Scientist: The starting design is a nanobody against 3-phenylpropionate-dihydrodiol/cinnamic acid-dihydrodiol dehydrogenase.

Target: MSIAIVTGGASGIGRAIATSLVARGDTVVVTDINAAGAQAVADKLNTLGKGKATAAALDVTDADAVADLFTGVKAEHGRLDLVFNNAGISIGGAAEELTLAHWDRAIDINLKGVVHGVHAAYPIMLEQRSGHIVNTASLAGLVPMPLGIPYTATKHAVVGLSLGLRAEAAGRGVKVSVVCPSFVDTPLLTNVNPDLPATSMSGDAKDDIQKAAPRLYTAEKLAADIMRGVDRNKALIVAPAHGRAAWRGVRLNPGAATRVAGLAVSRIRSGK

Nanobody: EVQLVESGGGLVQAGGSLRLSCVASGIPIELLFLAWYRQPPGNERDWVATIFIDYIEYADSVKGRFTVSRDNAKNTLYLQMNSLEPEDTATYYCWDFFLNIWGQGTLVTVSS

Here is the predicted structure of the unmutated complex.
Amino acid sequence: MSIAIVTGGASGIGRAIATSLVARGDTVVVTDINAAGAQAVADKLNTLGKGKATAAALDVTDADAVADLFTGVKAEHGRLDLVFNNAGISIGGAAEELTLAHWDRAIDINLKGVVHGVHAAYPIMLEQRSGHIVNTASLAGLVPMPLGIPYTATKHAVVGLSLGLRAEAAGRGVKVSVVCPSFVDTPLLTNVNPDLPATSMSGDAKDDIQKAAPRLYTAEKLAADIMRGVDRNKALIVAPAHGRAAWRGVRLNPGAATRVAGLAVSRIRSGK
Amino acid sequence: EVQLVESGGGLVQAGGSLRLSCVASGIPIELLFLAWYRQPPGNERDWVATIFIDYIEYADSVKGRFTVSRDNAKNTLYLQMNSLEPEDTATYYCWDFFLNIWGQGTLVTVSS
């Protein structure tokens, strides 16, 4: 039985992770900026008759709120065993369409949101000499994904900071893993940022995914892969299998990978 | 316009062999980041193999039995399937990673 915090837990991968944790008997604080969504998830998970879930509203860009929540969980339960820094957003658009506000949003949430979670959790876990920090990046943190470069940039940064911290944490009782999921959410799907200028990719990307993409892998199966990787203390959890293949292929020939990615851009610009 | 078209599916007895083709149009095939997928009846699409330049990787379930190759002059990707088993029954698809385009699929049925 573990005490866990999941950011971005109201939907998607975060909800699926929280579900897996409660199903195995853990106590989970489901956090999200969508307070009602987080509460609905916690309520549903408490009907399972296994672990427990509570909800908390949390904006990961607020460092003090993150610190207060994490220290409060430690104080209430006497320990903090797992932190899933999973909150994030996607930004889609060509570089010339994206404003610095788009960049700031991606950096503040996808990168600083993870930094705030790490900054709050790591001292607690060092004192415990136990704990596991799990940061959600993306396959876009490992491969050159165009038409959303603030997303791609922030996810690469999360991979780097996670592996660097893992190296520092070695022998100190604290574990660090980074998750790079593929095709659960794409950077081109979620240009749902109503306070930011629209780009040419917002409607087309969402519509294309809804019409054409078969469901390749469920969030539940992905969460199971993630939990297996976490239980095995893997440094880098790339799932599902085709994501691992893509990562390995790109690693062997990154120049060719960028040329092929460029063909995707050219096709979009010259056609629908 | 880039298109992928699979062919070569059919009925084969367990232990037999079959070669699938995926013909690309609109782009030289050596410039694609390609994969084979298969969808067993009533199931989700499962990854089978990936080819990118000289890199080839197989799913564990087909390793040693299936071979991917490419003929650039014919702009064609091949999947050579040997030692076929009934669980290999599926519709097989060709897919490009970056373009996210699928072929129409070709059905392979392996009888016991």

How does it sit?

Colleague: All structures and effects here are predicted, with no measurements behind them. Numbering each chain sequentially, the nanobody lies mainly against target helices between Ala241 and Arg267. Its Phe52 covers the target's Gly249, Ala256, Ala257 and Val260, while Phe97 reaches target Leu139 and Met145. Its Glu44 and Glu57 form salt bridges with target Lys221 and Arg248.

Scientist: With tyrosine 55 to phenylalanine, tryptophan 95 to leucine and isoleucine 101 to phenylalanine, does the nanobody become less sticky?

Colleague: Yes, far less in the prediction, and no reliable pose emerges. Tyr55 lies against target Arg248, Gly249 and Leu252, Trp95 meets target Phe183, and Ile101 grazes target Arg267. Any of the substitutions could be responsible. The start remains the incumbent, our best so far.

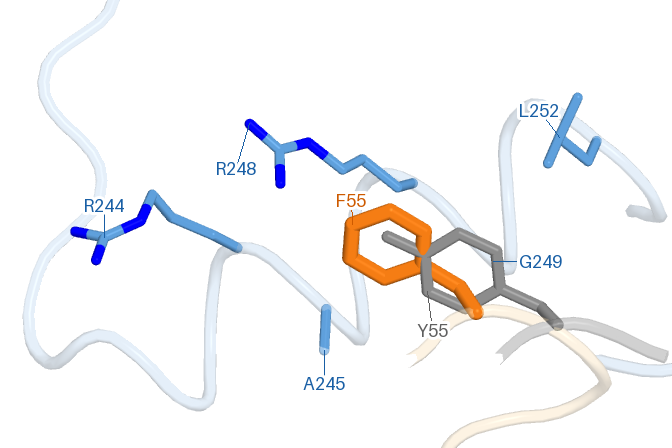
Tyrosine 55 to phenylalanine near target Arg248, Gly249 and Leu252, with the old side chain gray, the new one orange and the target blue. Dashes in these pictures mark polar contacts in a single prediction; the discussion ignores those that don't recur across predictions.

Scientist: Does binding rise after leucine 32 to phenylalanine and phenylalanine 98 to tyrosine?

Colleague: Yes, predicted binding rises, and both carry forward. Tyr98 keeps the old ring's contacts with target Met145, Val260 and Ala261, adds Pro144 and Pro146, and hydrogen-bonds to the Pro144 backbone. Position 32 has no stable contact either way, so the added hydroxyl is the likelier explanation, though it isn't tested alone.

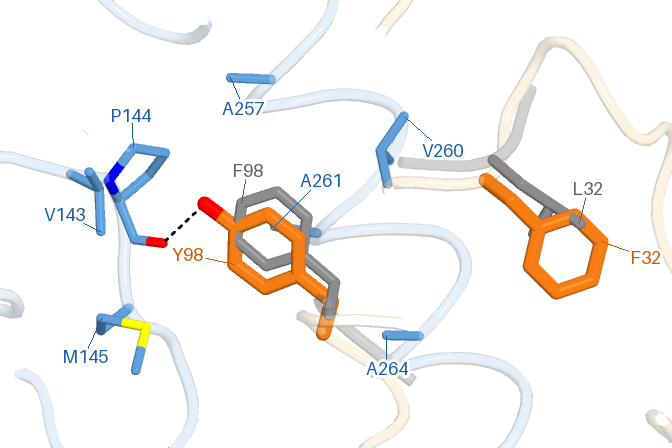
Phenylalanine 98 to tyrosine and leucine 32 to phenylalanine, with target Pro144, Met145 and Val260.

Scientist: What is expected from glycine 26 to leucine and leucine 31 to threonine?

Colleague: Binding is likely comparable, so the incumbent stays. Position 26 loses its backbone hydrogen bond to target Arg267, while Thr31 meets target Leu263 as leucine does. That bond may be dispensable, or offset by new packing, such as binder Leu99 against target Ile268.

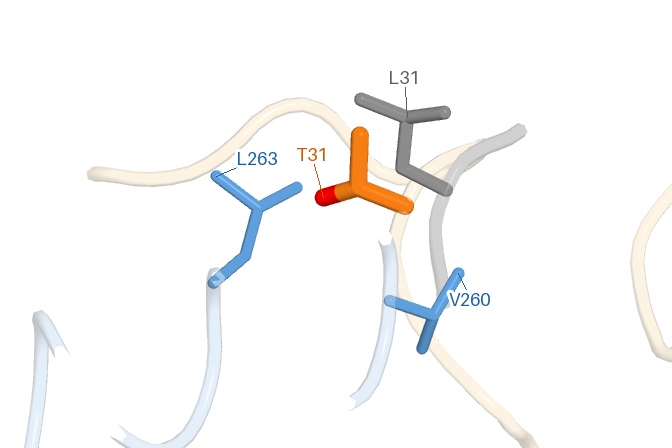
Leucine 31 to threonine beside target Val260 and Leu263.

Scientist: Do phenylalanine 33 to methionine, phenylalanine 97 to methionine and tyrosine 98 to valine outperform the incumbent?

Colleague: No, the design is predicted to underperform badly, with no dependable pose. It gives up Phe33 on target Ala246 and Val250, Phe97 on the greasy patch around target Leu139, and Tyr98 with its hydrogen bond. Losing these rings together plausibly strips too much packing.

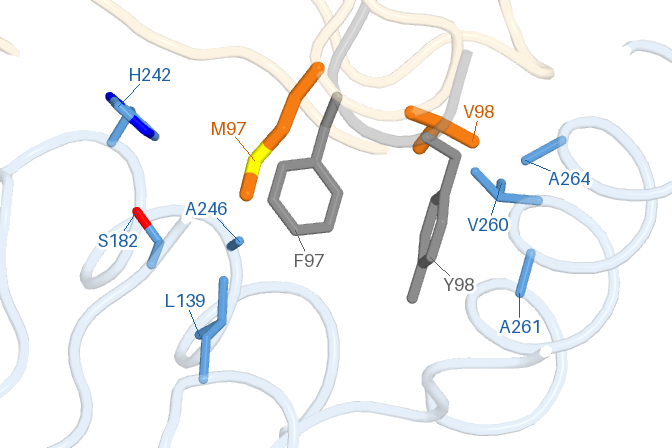
Tyrosine 98 to valine and phenylalanine 97 to methionine, with target Leu139, Ala246 and Val260.

Scientist: What consequence do leucine 31 to isoleucine and phenylalanine 33 to leucine have?

Colleague: Modelled binding becomes stronger, making this the incumbent. Both residues actually touch less: Ile31 only skims target Val260 and Leu263, and Leu33 keeps target Ala246 but loses Val250. However, binder Phe32 now rests on Val260 and Leu263, and binder Phe52 picks up Val250. The pair may let neighbouring rings settle closer.

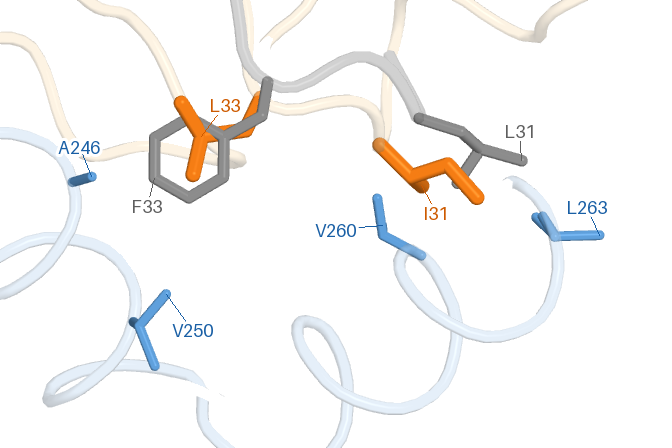
Phenylalanine 33 to leucine and leucine 31 to isoleucine, with target Ala246, Val250 and Leu263.

Scientist: Is it less sticky with isoleucine 31 to leucine, phenylalanine 32 to leucine and leucine 33 to glutamate?

Colleague: Yes, much less by prediction, and the pose moves. Leu31 makes only glancing contact, and Leu32 loses the ring's hold on target Val260 and Leu263. Glu33 hydrogen-bonds to the target's Ala246 backbone, but puts a charge on a largely nonpolar surface, which is probably costly. Binder Tyr37 also loses its hydrogen bond to target His242.

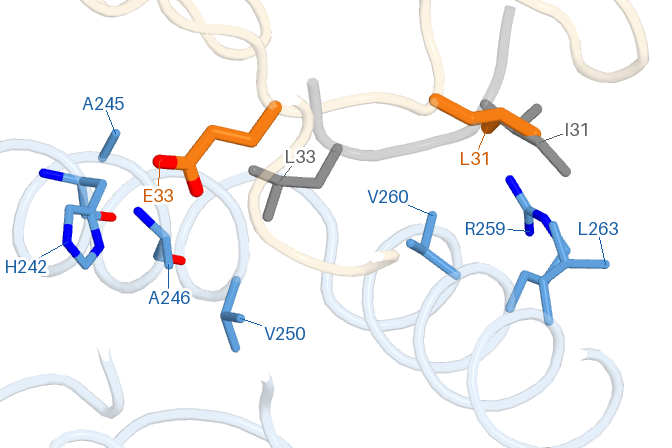
Leucine 33 to glutamate and isoleucine 31 to leucine, with target His242, Ala246 and Val260.

Scientist: Does binding rise after glycine 26 to serine, phenylalanine 97 to serine and leucine 99 to valine?

Colleague: No, computed binding falls sharply, without a trustworthy pose. Gly26 bonds to target Arg267, and Leu99 lies along target Ala264, Arg267 and Ile268. My main suspect is position 97, since small, polar serine can hardly cover target Leu139, Met145 and Ala246 as phenylalanine does.

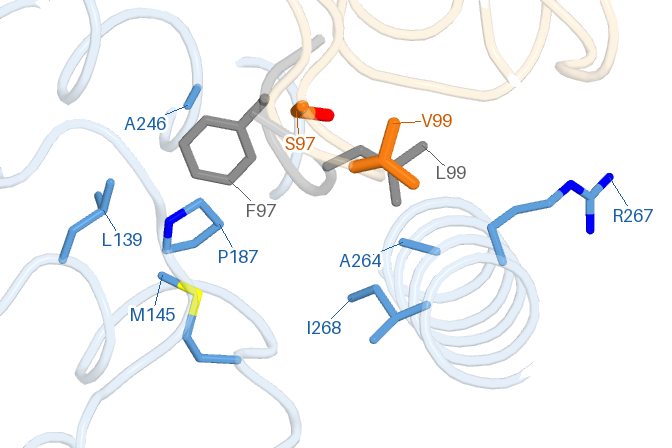
Leucine 99 to valine and phenylalanine 97 to serine, overlaid on the incumbent's pose near target Leu139, Met145 and Ile268.

Scientist: What is the expected outcome of leucine 33 to tyrosine and tryptophan 95 to histidine?

Colleague: Binding is likely much impaired. Tyr33 keeps target Ala246 and hydrogen-bonds to target His242, but binder Tyr37 loses its own bond there. His95 abandons tryptophan's contact with His242, and binder Phe32 leaves target Val260 and Leu263. The new bond seems a poor trade.

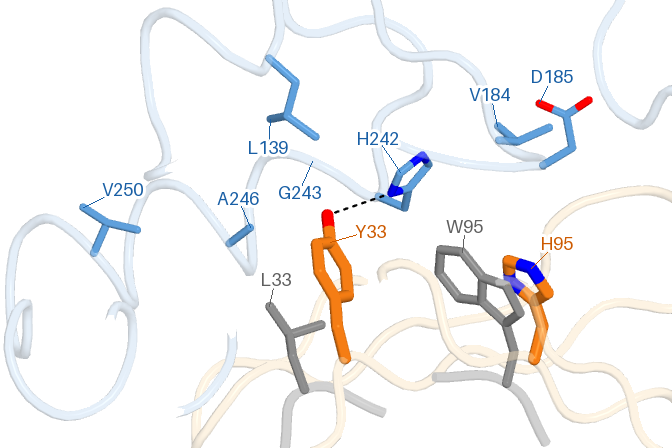
Leucine 33 to tyrosine and tryptophan 95 to histidine, with target Asp185, His242 and Ala246.

Scientist: Do phenylalanine 52 to tryptophan and isoleucine 53 to leucine outperform the incumbent?

Colleague: No, they fall far behind in predicted binding. Trp52 gains target Ala246 but loses Asn253, Ala256 and Val260, while Leu53 trades target Asn253 and Ala256 for Gly249. Binder Glu57 also stops packing against target Arg248. The larger ring may fit poorly between these helices.

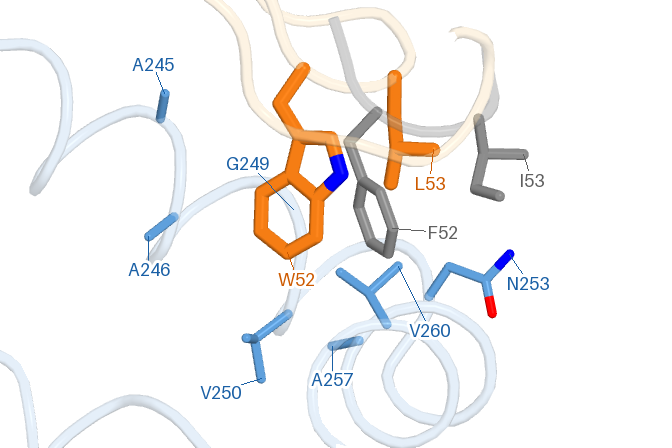
Phenylalanine 52 to tryptophan and isoleucine 53 to leucine, with target Gly249, Val250 and Asn253.

Scientist: What follows from leucine 99 to tyrosine and asparagine 100 to serine?

Colleague: Predicted binding becomes much weaker. Tyr99 hydrogen-bonds to the target's Leu263 backbone but loses Ile268, and position 100 moves from target Asp185 to Thr186. The nanobody shifts, breaking its hydrogen bonds to target His242 and Arg267, perhaps to accommodate the bulkier ring.

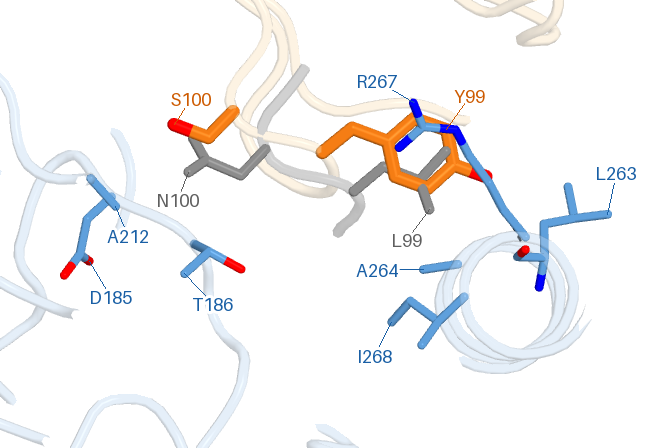
Leucine 99 to tyrosine and asparagine 100 to serine, with target Thr186, Leu263 and Ile268.

Scientist: Does it become less sticky with isoleucine 27 to threonine, proline 28 to alanine and phenylalanine 97 to serine?

Colleague: Yes, it is modelled as far less sticky, with no convincing pose. Ile27 only brushes target Arg267 and Pro28 has no lasting contact, although either could shape the loop. Suspicion again falls on removing Phe97 from target Leu139 and Met145.

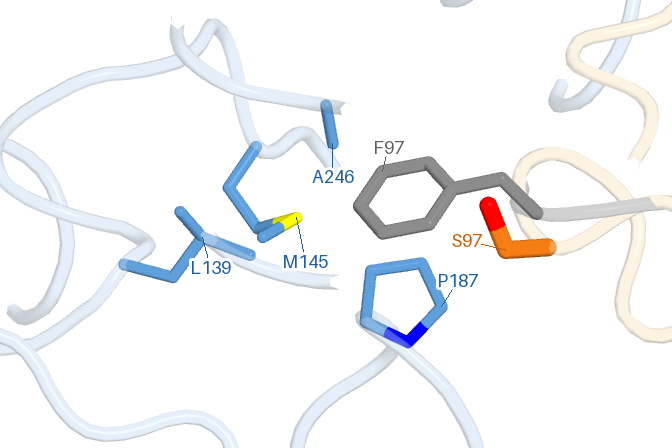
Phenylalanine 97 to serine, overlaid on the incumbent's pose beside target Leu139, Met145 and Ala246.

Scientist: Does binding rise after glycine 26 to alanine, phenylalanine 52 to aspartate and leucine 99 to methionine?

Colleague: No, expected binding drops steeply, and the pose is uncertain. Gly26 and Leu99 both meet target Arg267, and their replacements are fairly mild. Aspartate looks more disruptive, putting a short, charged side chain where Phe52 covers the mostly nonpolar target surface from Gly249 to Val260.

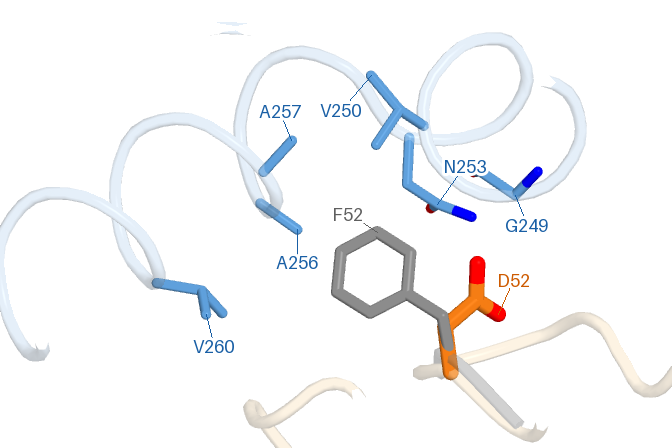
Phenylalanine 52 to aspartate, overlaid on the incumbent's pose among target Val250, Ala256 and Val260.

Scientist: What is expected from glycine 26 to arginine, leucine 33 to methionine and isoleucine 53 to valine?

Colleague: Binding is likely improved, and this becomes the incumbent. Arg26 keeps the backbone bond to target Arg267, Met33 stays on target Ala246, and Val53 retains target Asn253 but loses Ala256. Binder Glu1 and Ile31 gain packing on target Lys272 and Leu263, while other contacts lapse. These changes don't clearly explain the gain.

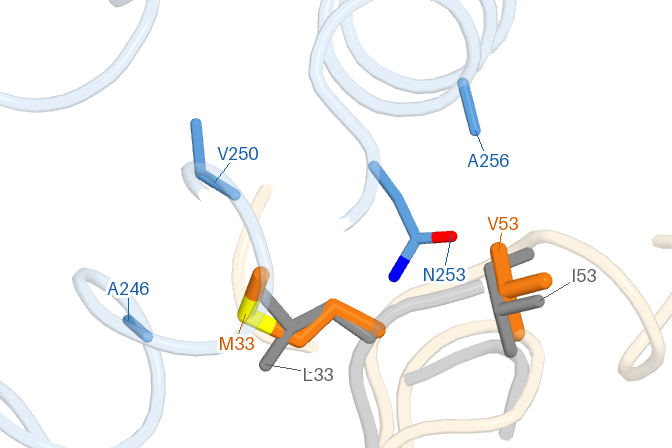
Leucine 33 to methionine and isoleucine 53 to valine, with target Ala246, Asn253 and Ala256.

Scientist: Do isoleucine 31 to tyrosine and valine 53 to glycine outperform the incumbent?

Colleague: No, they are predicted to underperform. Tyr31 still meets target Leu263, but Gly53 loses target Asn253. That lost contact, or a floppier loop, could account for it.

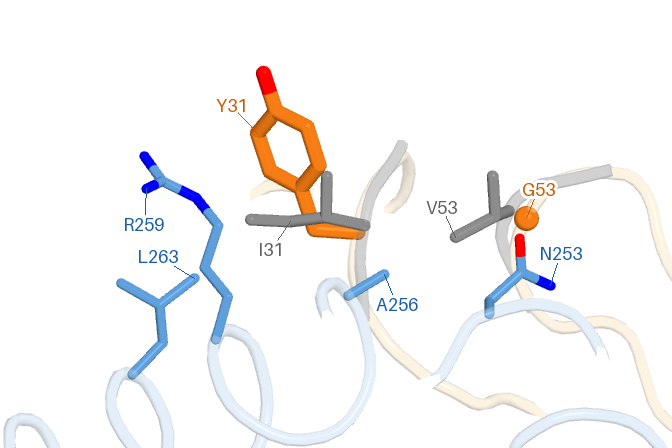
Isoleucine 31 to tyrosine and valine 53 to glycine, with target Asn253 and Leu263.

Scientist: Which design is best overall?

Colleague: The one carrying Arg26, Ile31, Phe32, Met33, Val53 and Tyr98. It has a confident modelled interface and far better predicted binding than the start.

Final sequence: EVQLVESGGGLVQAGGSLRLSCVASRIPIEIFMLAWYRQPPGNERDWVATIFVDYIEYADSVKGRFTVSRDNAKNTLYLQMNSLEPEDTATYYCWDFYLNIWGQGTLVTVSS

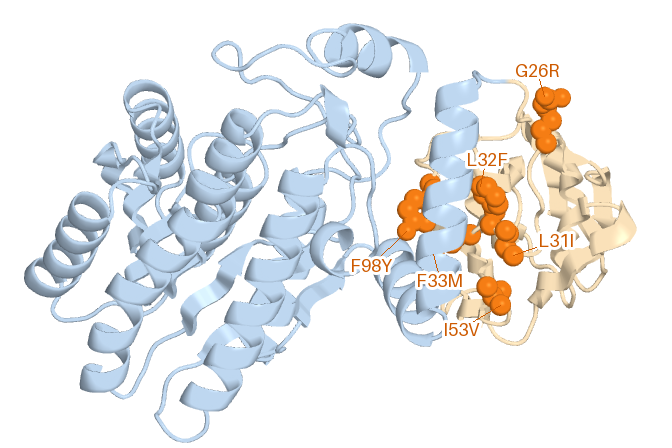
The final complex, with the target pale blue, the nanobody pale orange and the substituted side chains as orange spheres.

Scientist: So what does this target want?

Colleague: The predictions favor well-fitted aromatic packing: binder Phe52 between the helices, Phe97 on target Leu139 and Met145, Phe32 on target Val260 and Leu263, and Tyr98 bonding to the target's Pro144 backbone. Around these, they favor methionine or leucine at binder position 33, valine or isoleucine at 53 and leucine at 99, while 26 and 31 are more forgiving. The best design also keeps its salt bridges and binder Tyr37's bond to target His242.

Since substitutions come in groups, the warnings are inferences: avoid charge at 33 or 52, shrinking 97, extra bulk at 52 or 99, and new hydrogen bonds that cost established contacts.